The target is a Rieske domain-containing protein from Apibacter.

Target sequence: MIKKNINLFLFFLIFSLFTHCTNGDKTISCFPNTSINVALDLGLPSNQNLASINGYVYVPAGPLSGTRGLIVINTSQGFVAYDRNAPHICPSESSTLEVVDDFYILCPDDGAQWLFNGQPIGDKAAGRPPKSYPAQLIGNMVYINYN

Starting antibody Fv, with heavy (HC) and light (LC) chains each numbered sequentially: VH: QVQLVQSGAEVKKPGASVKVSCKASGYTFTDYLLSWVRQAPGQGLEWMGVIASLNHTKYAQKLQGRVTMTTDTSTSTAYMELRSLRSDDTAVYYCARIEGTPFDVWGQGTTVTVSS VL: DIQMTQSPSSLSASVGDRVTITCRASEDISKRQSWYQQKPGKAPKLLIYAASTLQTGVPSRFSGSGSGTDFTLTISSLQPEDFATYYCQQLYALRTFGQGTKLEIK

Backbone model:
Amino acid sequence: MIKKNINLFLFFLIFSLFTHCTNGDKTISCFPNTSINVALDLGLPSNQNLASINGYVYVPAGPLSGTRGLIVINTSQGFVAYDRNAPHICPSESSTLEVVDDFYILCPDDGAQWLFNGQPIGDKAAGRPPKSYPAQLIGNMVYINYN
Amino acid sequence: QVQLVQSGAEVKKPGASVKVSCKASGYTFTDYLLSWVRQAPGQGLEWMGVIASLNHTKYAQKLQGRVTMTTDTSTSTAYMELRSLRSDDTAVYYCARIEGTPFDVWGQGTTVTVSS
Amino acid sequence: DIQMTQSPSSLSASVGDRVTITCRASEDISKRQSWYQQKPGKAPKLLIYAASTLQTGVPSRFSGSGSGTDFTLTISSLQPEDFATYYCQQLYALRTFGQGTKLEIK
């Protein structure tokens, strides 16, 4: 009985690892593959919202900031940067992610929603969080880098 | 038959607290966000905040520190508590479901009267 | 805060009239705008969202238009049940309602 329960537990652990590896990319196959290299100066007026917990800014689209730009959020767990292309449907103007109520992220095209920590609300995103990029605060600068 | 049914009218004195309930039915409670909106007599609508299940909330700045929104997912019920009541908190209090962005379903309203 | 200013504050109209209510935002809100109807003693009811999308179950005589700062609700042929107060809402930066437009029978 103990051996049987341990084997089931190990199976779920291995399955979790393999689903993460086999699905490797949490985004749909048409999701753009872009390099990210952004630096945000917290001393600039345009970035002042990032000084407060749950403050956010949009970073405009560009060669090093994604095809639809970024949402950058100062969470209680640190800075996060999300690609504004939706993870679950092909990129378009209507599927570009937005912040609502300073509280949740929305895909306007289909109503898919996420908390700021990337957790889906409901099942419209098929369990896919927004694509995230590493973000670090160093001094007064937030650096977002992804290759 | 999506429905939000709120608790009954309340009369309170200044300095007291009020807790209004909002019971949801006809949909998966945790798939939607809820907001609270109030309306003072003869006045327009005022947004109070939003809640996702499991204690994720955002409050209107003017109410921060006085309001607490919670949910009980086992009963599909949302709660709004307003503390340190003042006479200008007299209003009808509505819960409303968010569908994407708009408020697509509203509770019937709960009248809260604050008078000395 | 984004201010939403409705015009007119009230109007009188007859059954069968075409009615237009406007709402102006203090800054560009794109199409992040909704219209609600409220009858006395009742909760508001969603009519229009995303500036121009008609909510399911709302009669086709209601229509919304606009983007940016200027938004319009139109009732093409007023019915007796349309006498109510109408509210616009922005949801571009938090949420703000207009002051309301009371539509009365003439």
């Amino acid at each position: 009985m103990i051996k049987k329960n341990i084997n089931l537990f190990l199976f779920f652990l291995i399955f979790s690892l393999f689903t993460h590896c086999t699905n490797g990319d949490k985004t749909i196959s048409c999701f753009p593959n872009t390099s990210i290299n952004v630096a945000l100066d917290l001393g600039l007026p345009s970035n002042q919202n990032l000084a407060s917990i749950n403050g956010y800014v949009y970073v405009p689209a560009g060669p090093l900031s994604g095809t639809r730009g970024l949402i950058v959020i100062n969470t209680s767990q640190g800075f996060v940067a999300y690609d504004r292309n939706a993870p679950h449907i092909c990129p378009s103007e209507s599927s570009t992610l937005e912040v609502v109520d300073d509280f949740y992220i929305l895909c306007p095209d289909d109503g898919a929603q996420w908390l700021f920590n990337g957790q889906p609300i409901g099942d419209k995103a098929a369990g896919r969080p927004p694509k995230s990029y590493p973000a670090q605060l160093i001094g007064n600068m937030v650096y977002i880098n992804y290759n | 038959q999506v429905q939000l049914v709120q608790s009954g009218a309340e009369v309170k004195k200044p300095g007291a607290s009020v807790k209004v309930s909002c019971k949801a039915s006809g949909y998966t409670f945790t798939d939607y966000l809820l907001s609270w909106v109030r309306q003072a007599p003869g006045q327009g609508l005022e947004w109070m905040g939003v809640i996702a299940s499991l204690n994720h909330t955002k409050y209107a700045q003017k109410l921060q520190g006085r309001v607490t929104m919670t949910t009980d997912t086992s009963t599909s019920t949302a709660y709004m508590e307003l503390r340190s009541l003042r006479s200008d908190d007299t209003a009808v209090y509505y819960c409303a479901r968010i569908e994407g962005t708009p408020f697509d379903v509203w509770g019937q309203g709960t009248t809260v009267t604050v008078s000395s | 805060d984004i201010q939403m200013t409705q015009s007119p504050s009230s109007l009188s109209a007859s059954v069968g009239d075409r009615v237009t209510i406007t709402c102006r935002a203090s800054e560009d809100i794109s199409k992040r705008q909704s219209w609600y109807q409220q009858k006395p003693g009742k909760a508001p009811k969603l009519l229009i969202y995303a500036a121009s999308t008609l909510q399911t179950g709302v009669p086709s005589r209601f229509s919304g238009s606009g983007s940016g700062t200027d938004f319009t609700l139109t009732i093409s042929s007023l019915q007796p049940e349309d006498f109510a107060t109408y509210y616009c809402q922005q949801l571009y930066a938090l949420r703000t309602f207009g002051q309301g437009t009371k539509l009365e029978i003439k």

All structures and binding effects described here are computed predictions, not measurements.

## Round 1

What do HC I51K and T57P in CDR-H2 do alongside LC R95P in CDR-L3?

Result: Predicted binding is greatly reduced, and the starting design remains the baseline. The variant has no reliable pose. In the baseline, HC I51 and T57 make little or no contact, whereas LC R95 forms a salt bridge with target D101 and a hydrogen bond to target Y104. Proline can make neither, though two new prolines could also distort the loops.

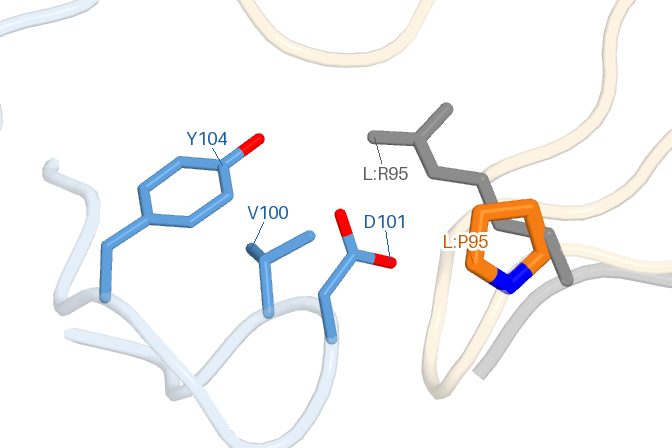
LC R95P, overlaid on the earlier pose near target V100, D101 and Y104, with the old side chain gray, the new one orange and the target blue. Each close-up shows one of several predicted models, with close polar atoms joined by dashes; the text counts only contacts that most of the models share.

## Round 2

How does the design respond to HC D31M in CDR-H1, HC A52G in CDR-H2 and LC R32H in CDR-L1?

Result: It scores far below the baseline. HC M31 removes a like-charge pairing with target D123 and adds a backbone hydrogen bond to target G122, while HC K58 gains a salt bridge to target D102. However, HC G52 loses most of alanine's packing against target F103, and LC H32 gives up the salt bridge to target E98. These losses may outweigh the gains.

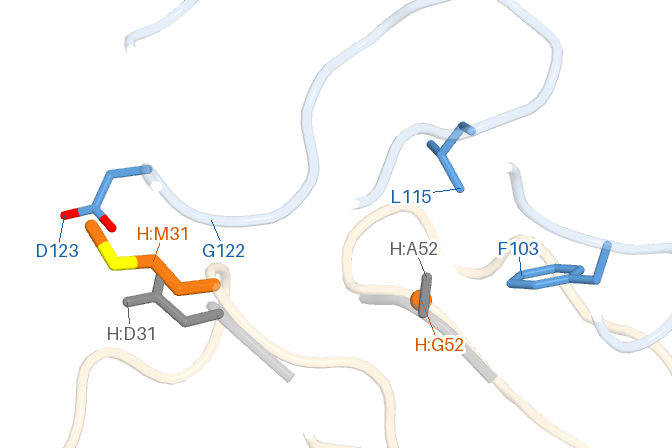
HC D31M and A52G beside target F103, L115, G122 and D123.

## Round 3

What follows from HC I51V, LC R32K and LC R95L?

Result: Predicted affinity is much lower, and no dependable pose emerges. HC I51 had no lasting contact, so suspicion falls on the two arginines. Leucine cannot pair with target D101. Lysine keeps the charge facing target E98, but has less reach and fewer hydrogen-bond donors than arginine.

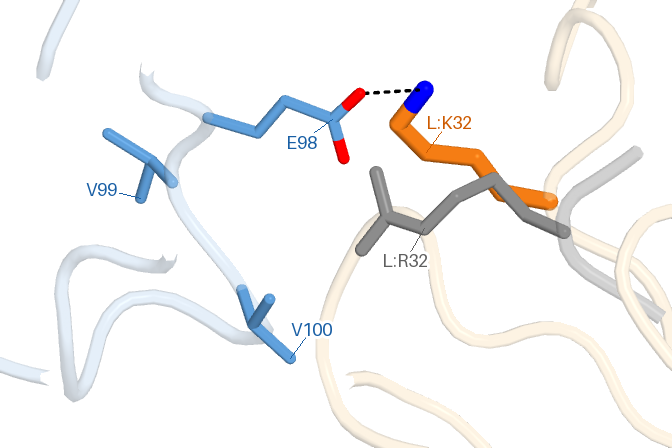
LC R32K near target E98, V99 and V100.

## Round 4

What if isoleucine goes in through HC D31I and L33I in CDR-H1 and LC L94I in CDR-L3?

Result: Computed binding goes down. HC I31 still lies against target G122, without the like charge near target D123. HC I33 keeps target Y104 and I121 and adds F103, and LC I94 stays against target D101 and D102. These contacts do not explain the drop.

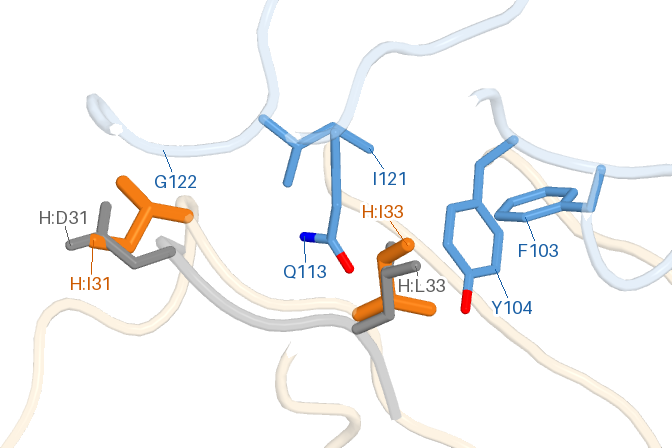
HC L33I and D31I with target F103, Y104, Q113, I121 and G122.

## Round 5

What is the effect of HC D31G and T57G with I98F in CDR-H3?

Result: The variant is a far poorer predicted binder and cannot be placed with confidence. HC D31 rested on target G122, T57 grazed target F103, and I98 grazed target D101 and Y104. Glycines might loosen the loops, or phenylalanine might crowd the interface, but the cause is unresolved.

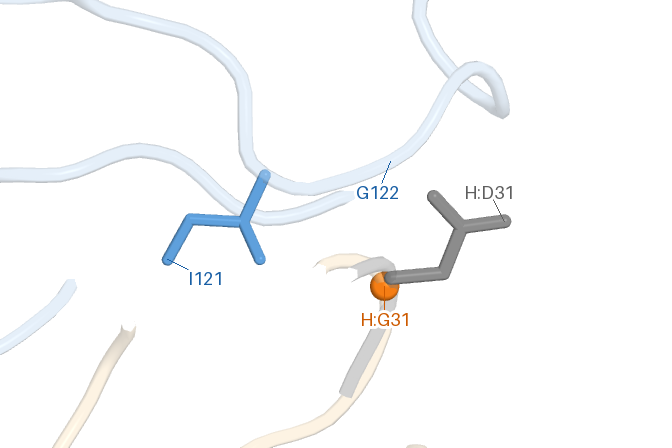
HC D31G, overlaid on the earlier pose near target I121 and G122.

## Round 6

How do HC H56L and K58N in CDR-H2 fare with HC E99Y in CDR-H3?

Result: Predicted binding is essentially unchanged, so the baseline stays. HC L56 covers target F103 and L115 as histidine did. HC N58 keeps F103 and adds a hydrogen bond to the backbone of target D101. HC Y99 trades a salt bridge with target K124 for packing and a hydrogen bond. Gains and losses may cancel.

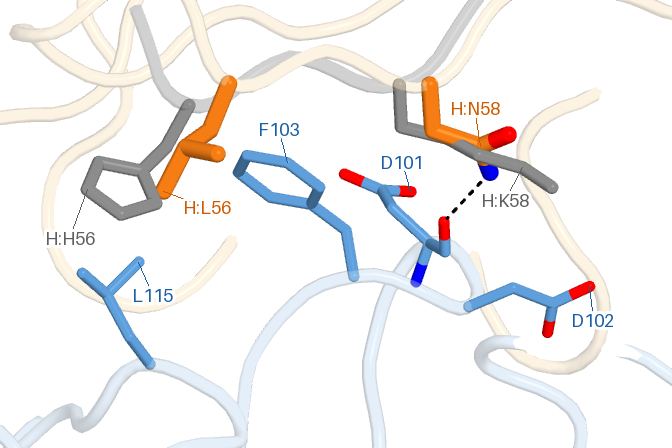
HC K58N and H56L beside target D101, D102, F103 and L115.

## Round 7

What happens with HC A52W, HC K58M and LC R32M?

Result: Computed binding goes down sharply. The bulky HC W52 lies against target L115 and I121 instead of F103, while HC M58 keeps F103 and adds target D102. LC M32 only brushes target E98 and V100. The new hydrophobic contacts apparently cannot make up for the lost salt bridge to E98, the altered fit around F103, or both.

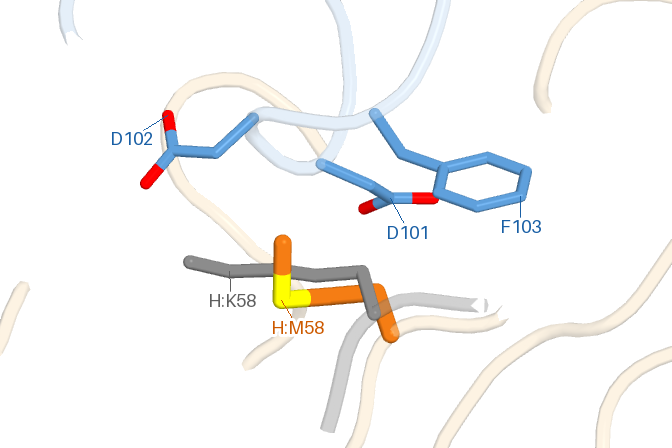
HC K58M with target D101, D102 and F103.

## Round 8

Where do HC D31I, HC K58H and LC R32T leave the design?

Result: It scores far below the baseline, with no trustworthy pose. HC D31 and K58 had packed against target G122 and F103, respectively. Threonine at LC 32 is too short and lacks the charge to replace arginine opposite target E98. That is a plausible cause, although every variant that changes HC D31 has also fallen.

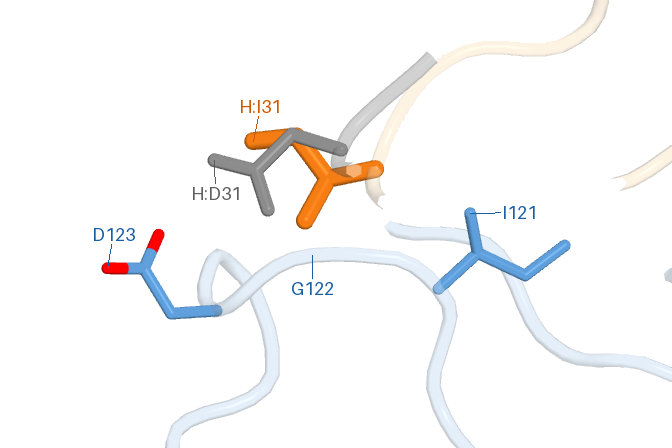
HC D31I, overlaid on the earlier pose near target I121, G122 and D123.

## Round 9

What comes of HC H56E and K58N with LC A93G in CDR-L3?

Result: Predicted binding is improved, and all three mutations enter the baseline. HC E56 keeps target F103 but lets go of L115, and HC L33 now reaches F103 too. HC N58 stays against F103 while its amide hydrogen-bonds to the backbone of target D101. LC 93 has no lasting contact before or after. The new bond may help, but it also appeared in round 6 without a net gain.

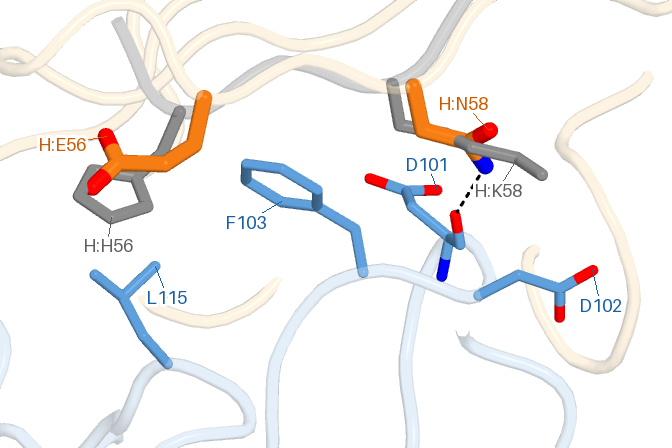
HC K58N and H56E beside target D101, D102, F103 and L115.

## Round 10

What does the new baseline make of HC A52S in CDR-H2 and T101A in CDR-H3?

Result: Predicted affinity is higher, and both mutations are carried forward. Serine is small enough to preserve alanine's contact with target F103. HC T101 packed against target L106, whereas alanine only skims L106 and Y104. Next door, HC G100 gains a backbone hydrogen bond to target Q113. A smaller neighbor may let the loop settle closer, though neither mutation is tested alone.

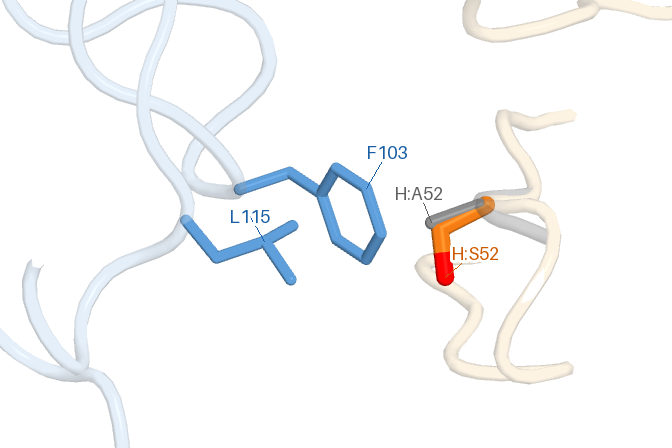
HC A52S near target F103 and L115.

## Round 11

What changes with HC L54S in CDR-H2 and G100Y in CDR-H3?

Result: Computed binding stays about level, and neither mutation is kept. HC Y100 preserves the backbone hydrogen bonds to target Y104 and Q113, spreads over target L106, P108, D110 and G111, and hydrogen-bonds to the backbone of P108. HC L54 lightly touched target L115 and Q119, while serine brushes only L115. LC R95 also loses its hydrogen bond to target Y104, which may offset tyrosine's added contacts.

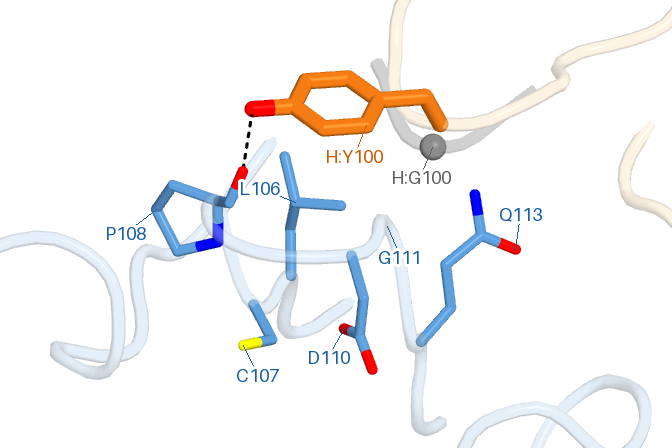
HC G100Y with target L106, C107, P108, D110, G111 and Q113.

## Round 12

How do HC D31I, HC N58T and LC R95W play out?

Result: Predicted binding is greatly reduced, and the pose is uncertain. HC D31 sat against target G122, and the shorter threonine may not reproduce HC N58's bond to the backbone of target D101. Tryptophan at LC 95 brings bulk but no positive charge for D101, so it may disrupt that same patch.

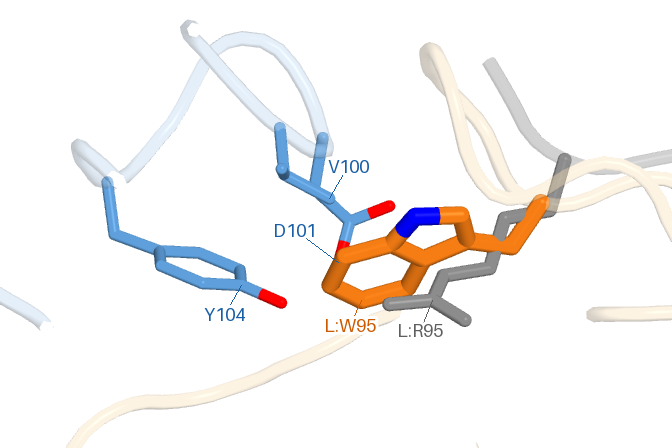
LC R95W, overlaid on the earlier pose near target V100, D101 and Y104.

## Round 13

What about HC T30S in CDR-H1, together with HC E56Y and G100T?

Result: This is a much poorer predicted binder. HC S30 loses a faint contact with target I121, and HC D31 again sits near the like-charged target D123. Yet HC Y56 adds target L115 to F103, and HC T100 keeps its backbone bonds while packing against target L106 and G111. The contacts do not account for so large a fall.

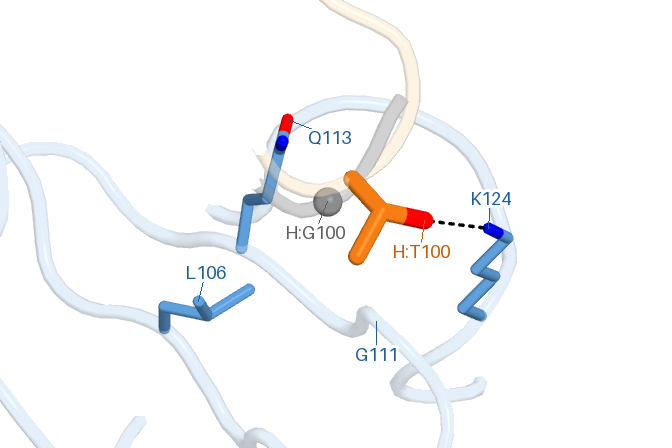
HC G100T near target L106, G111, Q113 and K124.

## Round 14

What results from pairing HC G100H with LC R95Y?

Result: Computed binding goes down steeply, leaving no credible pose. HC G100 bonded to target Y104 and Q113 through its backbone, and round 11 suggests there is room for a ring here. The likelier culprit is LC Y95, which cannot form arginine's salt bridge to target D101.

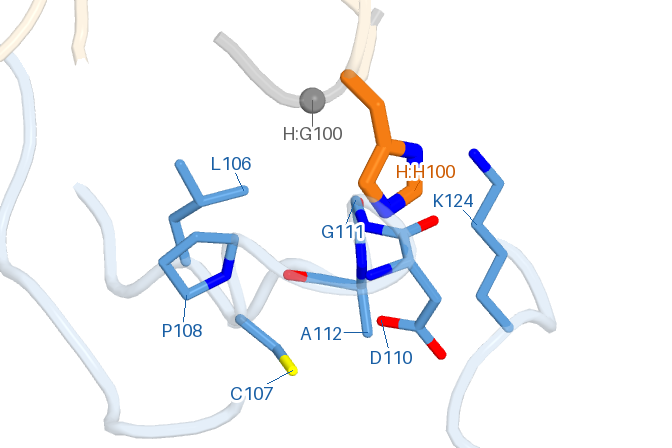
HC G100H, overlaid on the earlier pose near target L106, C107, P108, D110, G111, A112 and K124.

## Round 15

How do HC T57S and G100Y fare with LC L91Y in CDR-L3?

Result: The variant scores above the baseline and replaces it, bringing all three mutations along. HC Y100 keeps glycine's backbone bonds, lies over target L106, P108 and G111, and hydrogen-bonds to the backbone of P108. HC 57 and LC 91 still only graze target F103 and V100, respectively. HC L54 now packs against target L115, while LC R32 loses a hydrogen bond to the backbone of target V99. Unlike in round 11, HC L54 and the bond from LC R95 to target Y104 both remain, so any benefit of HC Y100 seems to depend on context.

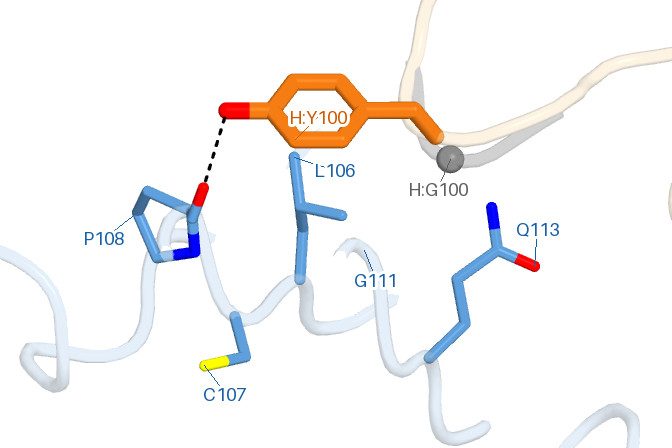
HC G100Y with target L106, C107, P108, G111 and Q113, with the old binder overlaid on the new pose.

## Round 16

What do HC L33M, HC E56D and LC R95I do?

Result: Predicted affinity is far lower, and the baseline stands. HC M33 keeps leucine's packing and adds a backbone hydrogen bond to target Q113, and HC D56 adds target L115 to F103. LC I95 still touches target D101 but loses the salt bridge and the bond to target Y104. HC S52 also leaves F103, HC E99 loses its salt bridge to target K124, and HC Y100 its backbone bond to Y104. Extra packing apparently cannot replace this polar network.

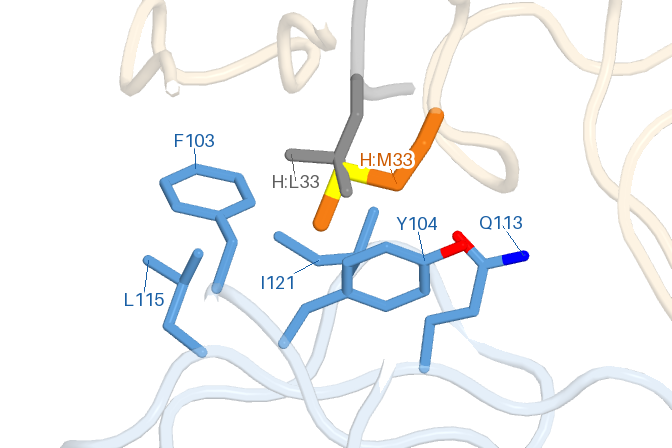
HC L33M with target F103, Y104, Q113, L115 and I121.

## What this target wants

The best design comes from round 15 and is a far better predicted binder than the start, with a confidently modelled interface. It carries HC A52S, H56E, T57S, K58N, G100Y and T101A, plus LC L91Y and A93G.

Final sequence: VH: QVQLVQSGAEVKKPGASVKVSCKASGYTFTDYLLSWVRQAPGQGLEWMGVISSLNESNYAQKLQGRVTMTTDTSTSTAYMELRSLRSDDTAVYYCARIEYAPFDVWGQGTTVTVSS VL: DIQMTQSPSSLSASVGDRVTITCRASEDISKRQSWYQQKPGKAPKLLIYAASTLQTGVPSRFSGSGSGTDFTLTISSLQPEDFATYYCQQYYGLRTFGQGTKLEIK

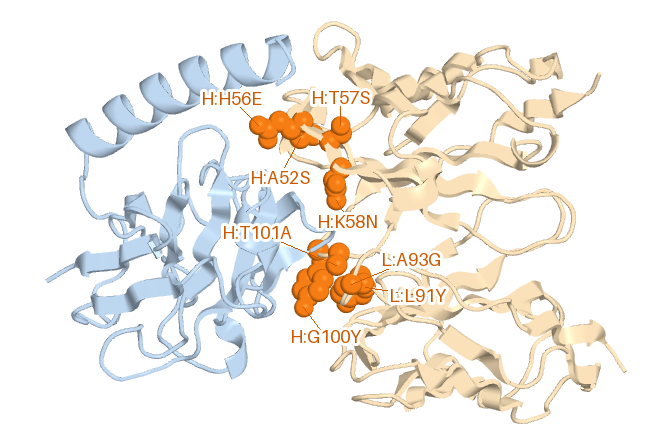
The final complex, with the target pale blue, the binder pale orange and side chains that differ from the start as orange spheres.

The predictions favor arginine at LC 95, facing target D101 and Y104, and at LC 32, facing target E98. Every variant replacing either has much lower predicted binding, though other mutations always come along. HC E99 supplies a further salt bridge to target K124, but a variant with tyrosine there holds level.

Around target F103, they favor hydrophobic HC L33 and V50, a small side chain such as serine at HC 52, and glutamate at HC 56. Asparagine at HC 58 bonds to the backbone of target D101, which HC W47 and LC L94 also pack against. In CDR-H3, they favor a backbone able to bond to target Y104 and Q113, with tyrosine at HC 100 covering target L106, P108 and G111 and alanine beside it.

The changes to avoid are replacing either arginine and, more tentatively, putting glycine or tryptophan at HC 52. HC D31 is also best left in place, since no variant that removes it improves predicted binding, despite the nearby negative charge of target D123.